Designing an antibody against a Tautonia response regulator

The target is a response regulator transcription factor from Tautonia, or possibly one domain of it. The binding site brings together its N-terminus, nearby loops and a helical stretch toward its C-terminus.

Target sequence: MFPHLLLAESDPSLRSILADYFASLGFQVETANDGLDCLDRLRSSQPEVIVIDADLAWGGGDGVLSLIHERQSQVPQAVIAIGTESPERLADRLGLSPQVCLSKPVHPSSLVIRIATQLFTTNLQTANMPAFR

Starting antibody Fv: VH: EVQLVESGGGLVKPGGSLKLSCAASGFTSSISMESWVRQTPEKRLEWVATIINPFGLIYYPDSVKGRFTISRDNAKNSLYLQMSSLRSEDTAMYYCARLEPRKRRRRPFDYWGQGTSVTVSS VL: EIVLTQSPALMAASPGEKVTITCSVSLSISKSYLFWYQQKSETSPKPWIYGASNLASGVPVRFSGSGSGTSYSLTISSMEAEDAATYYCQQHNIETQTFGGGTKLEIK

Predicted starting complex, target first:
Amino acid sequence: MFPHLLLAESDPSLRSILADYFASLGFQVETANDGLDCLDRLRSSQPEVIVIDADLAWGGGDGVLSLIHERQSQVPQAVIAIGTESPERLADRLGLSPQVCLSKPVHPSSLVIRIATQLFTTNLQTANMPAFR
Amino acid sequence: EVQLVESGGGLVKPGGSLKLSCAASGFTSSISMESWVRQTPEKRLEWVATIINPFGLIYYPDSVKGRFTISRDNAKNSLYLQMSSLRSEDTAMYYCARLEPRKRRRRPFDYWGQGTSVTVSS
Amino acid sequence: EIVLTQSPALMAASPGEKVTITCSVSLSISKSYLFWYQQKSETSPKPWIYGASNLASGVPVRFSGSGSGTSYSLTISSMEAEDAATYYCQQHNIETQTFGGGTKLEIK
């Protein structure tokens, strides 16, 4: 059984590169090209992994992460945020740990390491995902 | 029922080679951390190799790097350890172990096989 | 390099006694990276405690784990004969794994 990954990225070139990369690893990749599309997919599915661009064209990356927080029973096992800001500024803006935030340009292998870390080393006793503060 | 079964151990002379196998059955996830861990005659546990699927991440300790190769056959659901340039300190019981990722409300699993014995002696 | 030091290496306890086994880590680690295994004669290690404090399936509630940073412990509130075994602590992240030297626990 392959894990479901939701990729929210507005840039069609970057979206295609990342989607193809994760598909080659065996993920069931679902893409969203803006924040509204991302929200619709989150309501219709429960991805184990989400990769979200904080610079989505609608400016609602913050809104998507807020919805994930509110739906505690459907929180993904791994959350990664990418954007043009530094990891620290992304983390502060999005309410995330800096360890799950990356500045563009991103190499797909850097995302994989952070996803793997969240999947295998997270303490399951807390109600919050390790990626959220 | 989940199961890990090691095979391929035996007696081998120093400098020799040996390939260990671990057949996995009953597991449902394609995401896994799979490792070889050995237990010396002194009962110390030593990590030897890890592969993390499907990401293609492979790690070795310095003591075996360059001599041992971990690999996987997805069609057979089998894990391998190719050992070369074997030394007397490689004498041990070799276990395969598998860790699946945590589910949202469950702890991850950690499974070990029964082991296969490797003796490196003149 | 992360080194795990278990203490004591060998101990014995009478039925009903409280037992505490310690694992010291040379560098501070997240407790989510700390595991315990039980191994009986002629068998493979069995997962016992995950993430420093979570009991594996089937582990009796008389077992508990605690600790953070550089100091971790496994406790048996009331020793039973079936608890005689060797216990190993382990740290692992996705890149490295290290085991403690083991604590052999015997019944008096």
């Amino acid at each position: 059984m392959f894990p479901h990954l939701l990729l929210a990225e507005s840039d069609p070139s970057l979206r295609s590169i990342l989607a193809d990369y994760f598909a080659s690893l065996g993920f069931q990749v679902e893409t969203a090209n803006d924040g509204l599309d991302c929200l619709d997919r989150l309501r219709s599915s429960q991805p184990e992994v989400i990769v979200i661009d904080a610079d989505l064209a609608w400016g609602g990356g913050d809104g998507v992460l807020s919805l994930i927080h509110e739906r505690q029973s459907q929180v993904p096992q791994a959350v990664i945020a990418i954007g043009t800001e530094s990891p620290e500024r992304l983390a502060d803006r999005l309410g995330l740990s800096p360890q799950v935030c990356l500045s563009k340009p991103v190499h797909p292998s850097s995302l994989v390491i952070r996803i793997a870390t969240q999947l295998f080393t997270t303490n399951l006793q807390t109600a919050n995902m390790p990626a959220f503060r | 029922e989940v199961q890990l079964v090691e095979s391929g151990g035996g007696l081998v002379k120093p400098g020799g080679s040996l390939k260990l196998s671990c057949a996995a059955s009953g597991f449902t996830s394609s995401i896994s951390m799979e490792s070889w861990v050995r237990q010396t005659p002194e009962k110390r546990l030593e990590w030897v190799a890890t592969i993390i699927n499907p990401f293609g991440l492979i790690y070795y300790p310095d003591s075996v790097k360059g001599r041992f190769t971990i690999s996987r056959d997805n069609a057979k659901n089998s894990l391998y350890l190719q050992m070369s340039s074997l030394r007397s300190e490689d004498t041990a019981m070799y276990y395969c172990a598998r860790l699946e990722p945590r589910k949202r409300r469950r702890r991850p699993f950690d499974y070990w096989g029964q082991g296969t014995s490797v003796t490196v002696s003149s | 390099e992360i080194v795990l030091t278990q203490s004591p290496a060998l101990m014995a306890a009478s039925p009903g006694e409280k037992v505490t086994i310690t694992c010291s880590v040379s560098l501070s680690i997240s407790k989510s990276y700390l595991f315990w295994y039980q191994q009986k004669s002629e068998t493979s290690p069995k997962p016992w405690i995950y993430g420093a404090s979570n009991l594996a399936s089937g582990v009796p509630v008389r077992f508990s784990g605690s600790g953070s940073g550089t100091s971790y412990s496994l406790t048996i509130s009331s020793m039973e004969a079936e608890d005689a075994a060797t216990y190993y602590c382990q740290q692992h992240n996705i890149e490295t794994q290290t085991f403690g030297g083991g604590t052999k626990l015997e019944i008096k």

Heavy and light chain residues carry the prefixes H: and L:, target residues have none, and numbering runs sequentially along each chain. All structures and outcomes here are model predictions rather than experimental results. Each mutant is built from and compared with the parent sequence, meaning the best design so far.

What happens with H:S30→T/H:P54→D, given that the CDR-H1 serine hydrogen-bonds to M1 and the CDR-H2 proline rests on L25? The pair is predicted to destabilize the complex severely. No reliable pose emerges, so the new contacts are unknown. A negative charge beside nonpolar L25 is a plausible cause, though the swaps are not separated here.

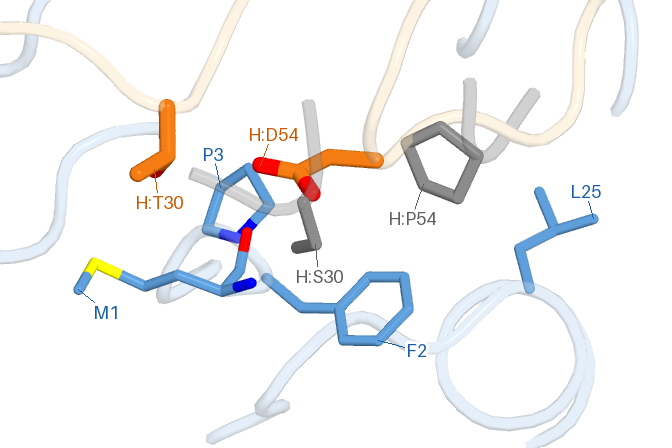
H:S30→T/H:P54→D near M1, F2, P3 and L25, with old side chains in gray, new ones in orange and target residues in blue. Dashes in these pictures mark polar contacts in a single prediction; a bond that most other predictions lack is treated as absent in the text.

How does CDR-H3 take H:E100→W/H:R106→Q, where the glutamate grazes F120 and the arginine has no lasting contact? The predicted effect is neutral. Tryptophan still only skims F120 and glutamine finds no partner, suggesting that extra bulk achieves little so far out on the interface.

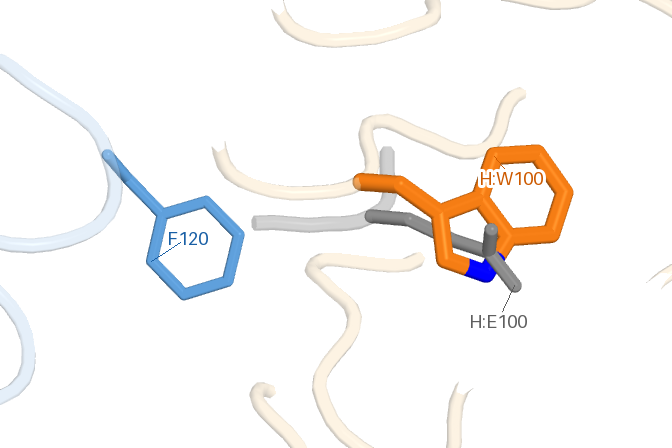
H:E100→W beside F120.

Does L:N54→H matter, at a CDR-L2 position that does not engage the target? It is predicted to be harmless but no help. Histidine makes no stable contact either, which probably explains the indifference.

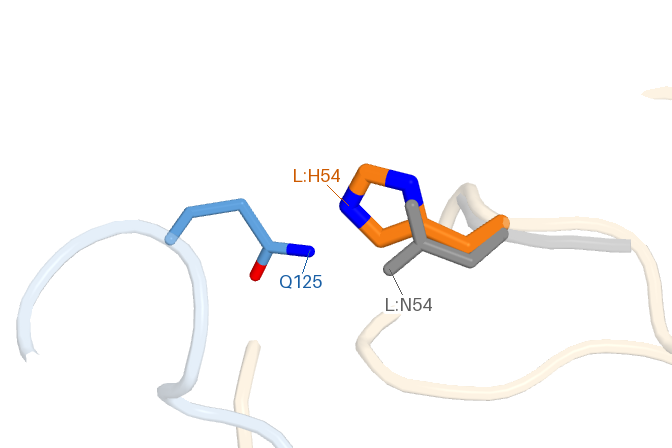
L:N54→H near Q125, with the old binder overlaid on the new pose.

What about H:I31→W/H:M33→Y in CDR-H1, where isoleucine lies against P3, L119 and F120, and methionine against F120? The complex is expected to be about as stable as before. Tryptophan keeps P3 and L119, trades F120 for F27 and V49, and hydrogen-bonds to Q77, while tyrosine stays on F120. H:S30 loses a hydrogen bond to M1 and gains one to E48. The rings seem to rearrange the fit without improving it.

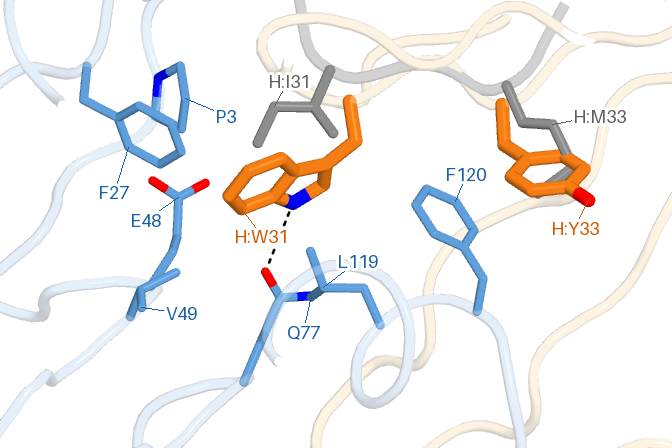
H:I31→W/H:M33→Y among P3, F27, Q77, L119 and F120.

Where does H:L99→M/L:N54→Y lead, replacing a CDR-H3 leucine that touches F120 and the unengaged asparagine? No real change is predicted. Methionine preserves the nonpolar contact with F120, and tyrosine reaches L124, a peripheral addition that appears to count for little.

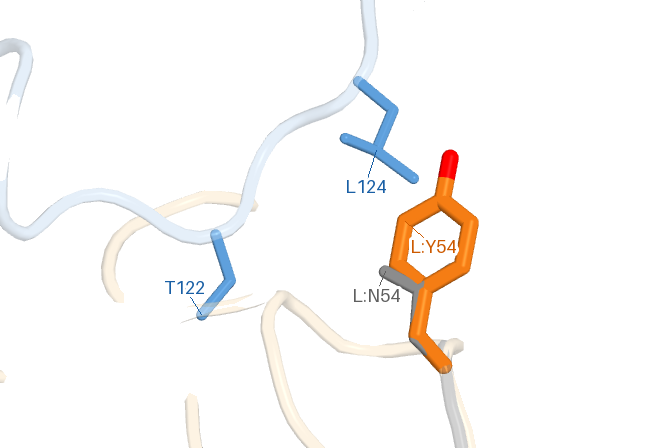
L:N54→Y near T122 and L124, with the old binder overlaid on the new pose.

How does H:S30→D/L:S32→I/L:G51→E fare? In the parent sequence, H:S30 hydrogen-bonds to M1, L:S32 in CDR-L1 touches N123, and L:G51 in CDR-L2 has no regular partner. The combination is predicted to be harmful. Yet aspartate bonds to the backbone of M1 and F2, isoleucine contacts T121 and N123, and glutamate bonds to T122. These contacts do not explain the loss. Stripping water from the new charges may cost more than their bonds repay, but no single swap can be blamed.

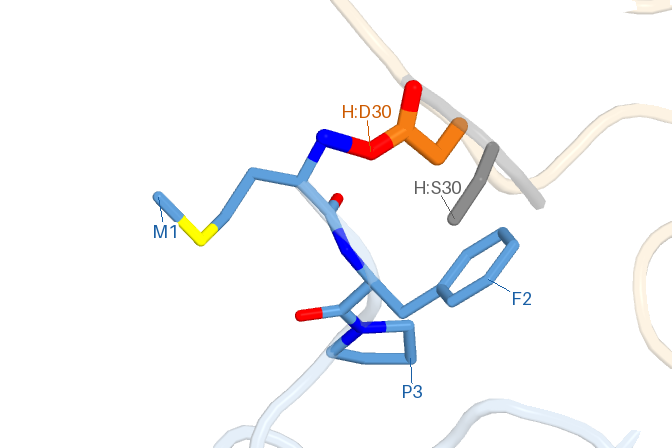
H:S30→D beside M1, F2 and P3.

What does H:P54→F do on its own, at the proline resting on L25? This swap is predicted to stabilize the complex, and the mutant becomes the parent sequence. The ring spreads across P3, L25, G26 and F27, while L:Y33 picks up T117. Phenylalanine probably covers a nonpolar patch that proline is too small to fill and that aspartate would suit poorly.

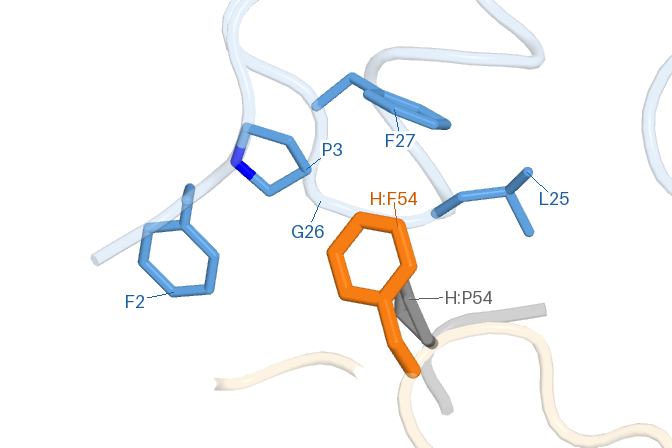
H:P54→F with F2, P3, L25, G26 and F27.

What comes of H:S30→T/L:G51→S, now that the serine only brushes M1 and P3 and the glycine backbone hydrogen-bonds to T122? The pair is expected neither to help nor to hurt. Threonine bonds to the M1 backbone and the new serine to T122, perhaps merely replacing bonds to water. Threonine being tolerated here points toward H:P54→D as the earlier problem, although the surrounding sequence differs.

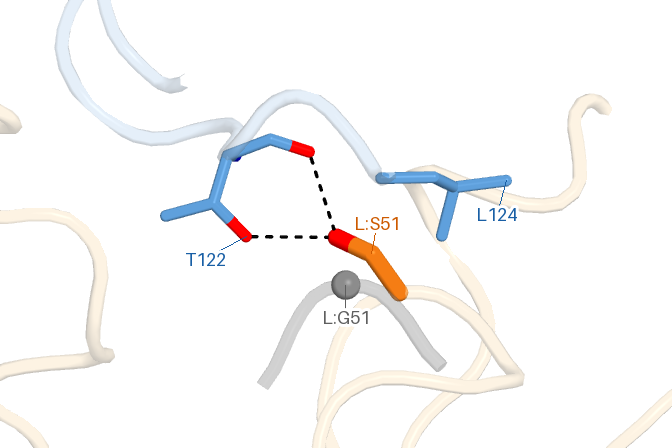
L:G51→S near T122 and L124.

Is L:Y50→F, which removes the hydroxyl from a framework ring lying against T122, of any consequence? It is predicted to be harmless, with no gain. Phenylalanine keeps the contact, so the hydroxyl seems dispensable.

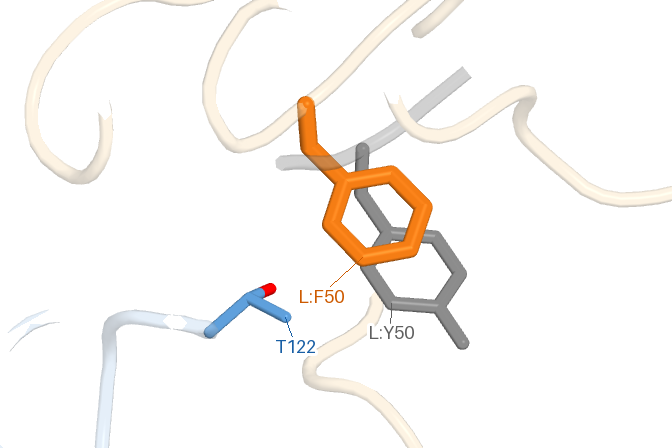
L:Y50→F beside T122.

What follows from H:P101→N/L:S32→T, where the CDR-H3 proline sits on L119 and F120 and the serine now touches T122? These swaps are expected to hurt. Both positions keep their partners, and asparagine adds a hydrogen bond to the L119 backbone. However, neighboring H:R102 loses its hold on Q77 and its own backbone bond with L119. The rigid proline may keep the loop shaped for those interactions, though the threonine could share the blame.

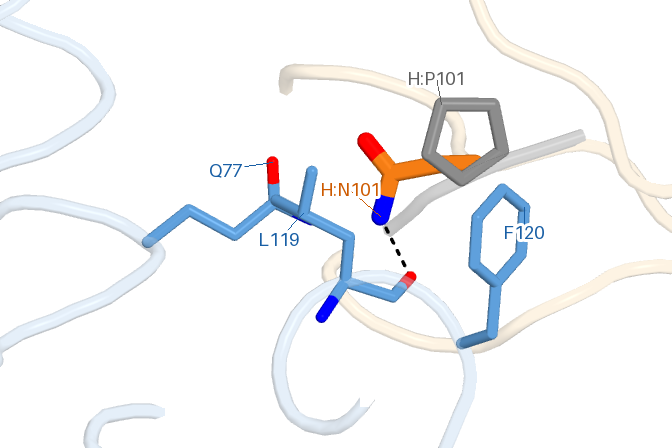
H:P101→N with Q77, L119 and F120.

How does the methionine against F120 respond to H:M33→T? The swap is predicted to destabilize the complex. Threonine still touches F120, but H:I52 no longer does, and new contacts from H:R102 and L:I94 do not make up the difference. A short, polar side chain probably encloses this aromatic ring less well than methionine or tyrosine.

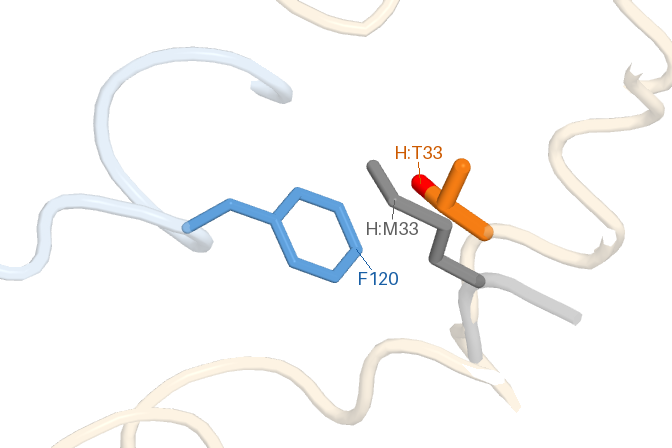
H:M33→T beside F120.

And H:S30→I/H:M33→L, changing that same methionine along with the serine that brushes M1 and P3? The pair is predicted to be helpful and enters the parent sequence. Isoleucine settles against F2 and leucine stays on F120, although L:Y33 lets go of T117. Both put nonpolar surface against a phenylalanine, a likely source of the gain, but their separate shares are unknown.

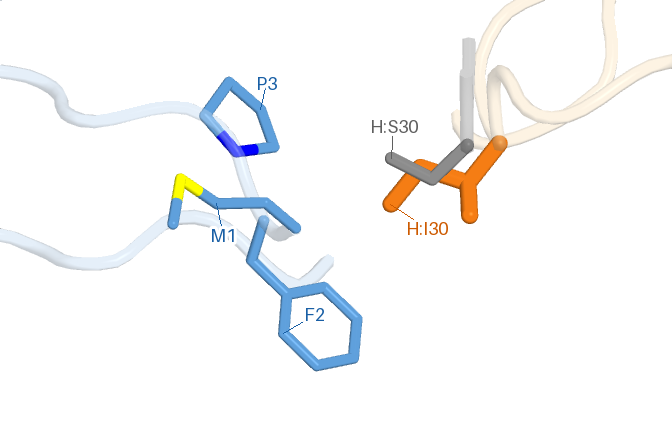
H:S30→I with M1, F2 and P3.

What is the effect of H:G56→K/L:S32→A/L:T96→S? The serine touches T122 and N123, while the CDR-H2 glycine and CDR-L3 threonine stand clear of the target. Together the swaps are expected to help, and all are carried forward. Lysine just reaches L25, alanine lightly skims T121 through L124, and L:S96 remains unengaged. L:Y33 regains T117, while H:R104 loses a hydrogen bond to Q46. These small shifts offer no clear explanation, and no swap can be singled out.

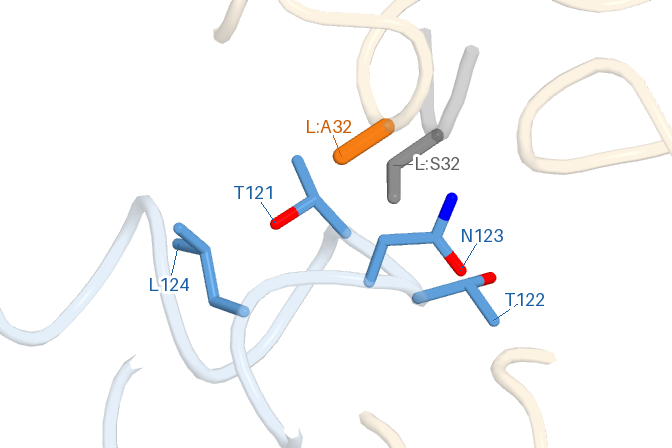
L:S32→A alongside T121, T122, N123 and L124.

What does H:N53→D/H:E100→L/H:R105→G bring? The CDR-H2 asparagine has no persistent contact, and in CDR-H3 the glutamate grazes F120 and the arginine Q72 and S73. Predicted stability is essentially unchanged. Aspartate and glycine make no lasting contact, and leucine only skims F120, so these side chains seem to carry little of the interface.

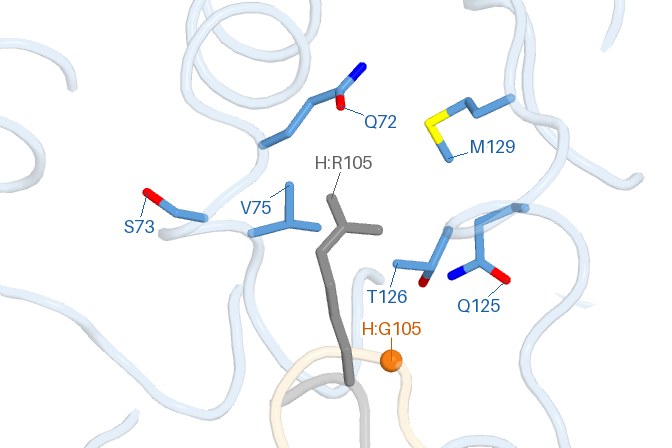
H:R105→G near Q72, S73 and V75.

The best design overall therefore carries H:S30→I/H:M33→L/H:P54→F/H:G56→K/L:S32→A/L:T96→S. Its complex is predicted to be far more favorable than the starting one, with a confidently modelled interface.

Final antibody Fv: VH: EVQLVESGGGLVKPGGSLKLSCAASGFTSIISLESWVRQTPEKRLEWVATIINFFKLIYYPDSVKGRFTISRDNAKNSLYLQMSSLRSEDTAMYYCARLEPRKRRRRPFDYWGQGTSVTVSS VL: EIVLTQSPALMAASPGEKVTITCSVSLSISKAYLFWYQQKSETSPKPWIYGASNLASGVPVRFSGSGSGTSYSLTISSMEAEDAATYYCQQHNIESQTFGGGTKLEIK

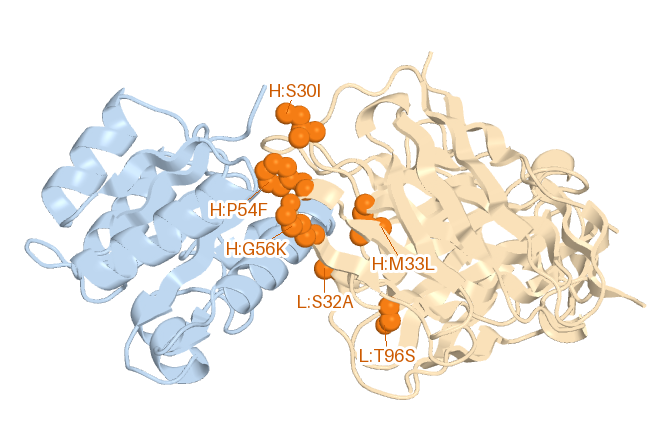
The whole final complex, with the target in pale blue, the binder in pale orange and side chains that differ from the start as orange spheres.

For this target, the predictions favor broad nonpolar coverage, mostly from the heavy chain. H:I31, H:L33, H:I52, H:L99, H:P101 and H:P108 gather around F120, with a sizable, largely nonpolar side chain preferred at H:33. The clearest single gain is an aromatic ring at H:54, covering P3, L25, G26 and F27. Beside it, H:F55 spans F27, V112, I115, A116 and L119, H:L57 meets V112, and H:I30 covers M1 and F2.

The modelled interface also rests on backbone hydrogen bonds from H:R102 to Q77, Q118 and L119, which argues for keeping the proline before it. On the light chain, L:Y33 and L:I94 line A116, T117 and T121, and a small residue at L:32 appears only tentatively preferable.

The predictions discourage threonine at H:33 and, less certainly because other swaps accompany them, asparagine at H:101 and acidic residues at H:54, H:30 or L:51. Extra hydrogen bonds or bulk around the rim bring no dependable predicted benefit.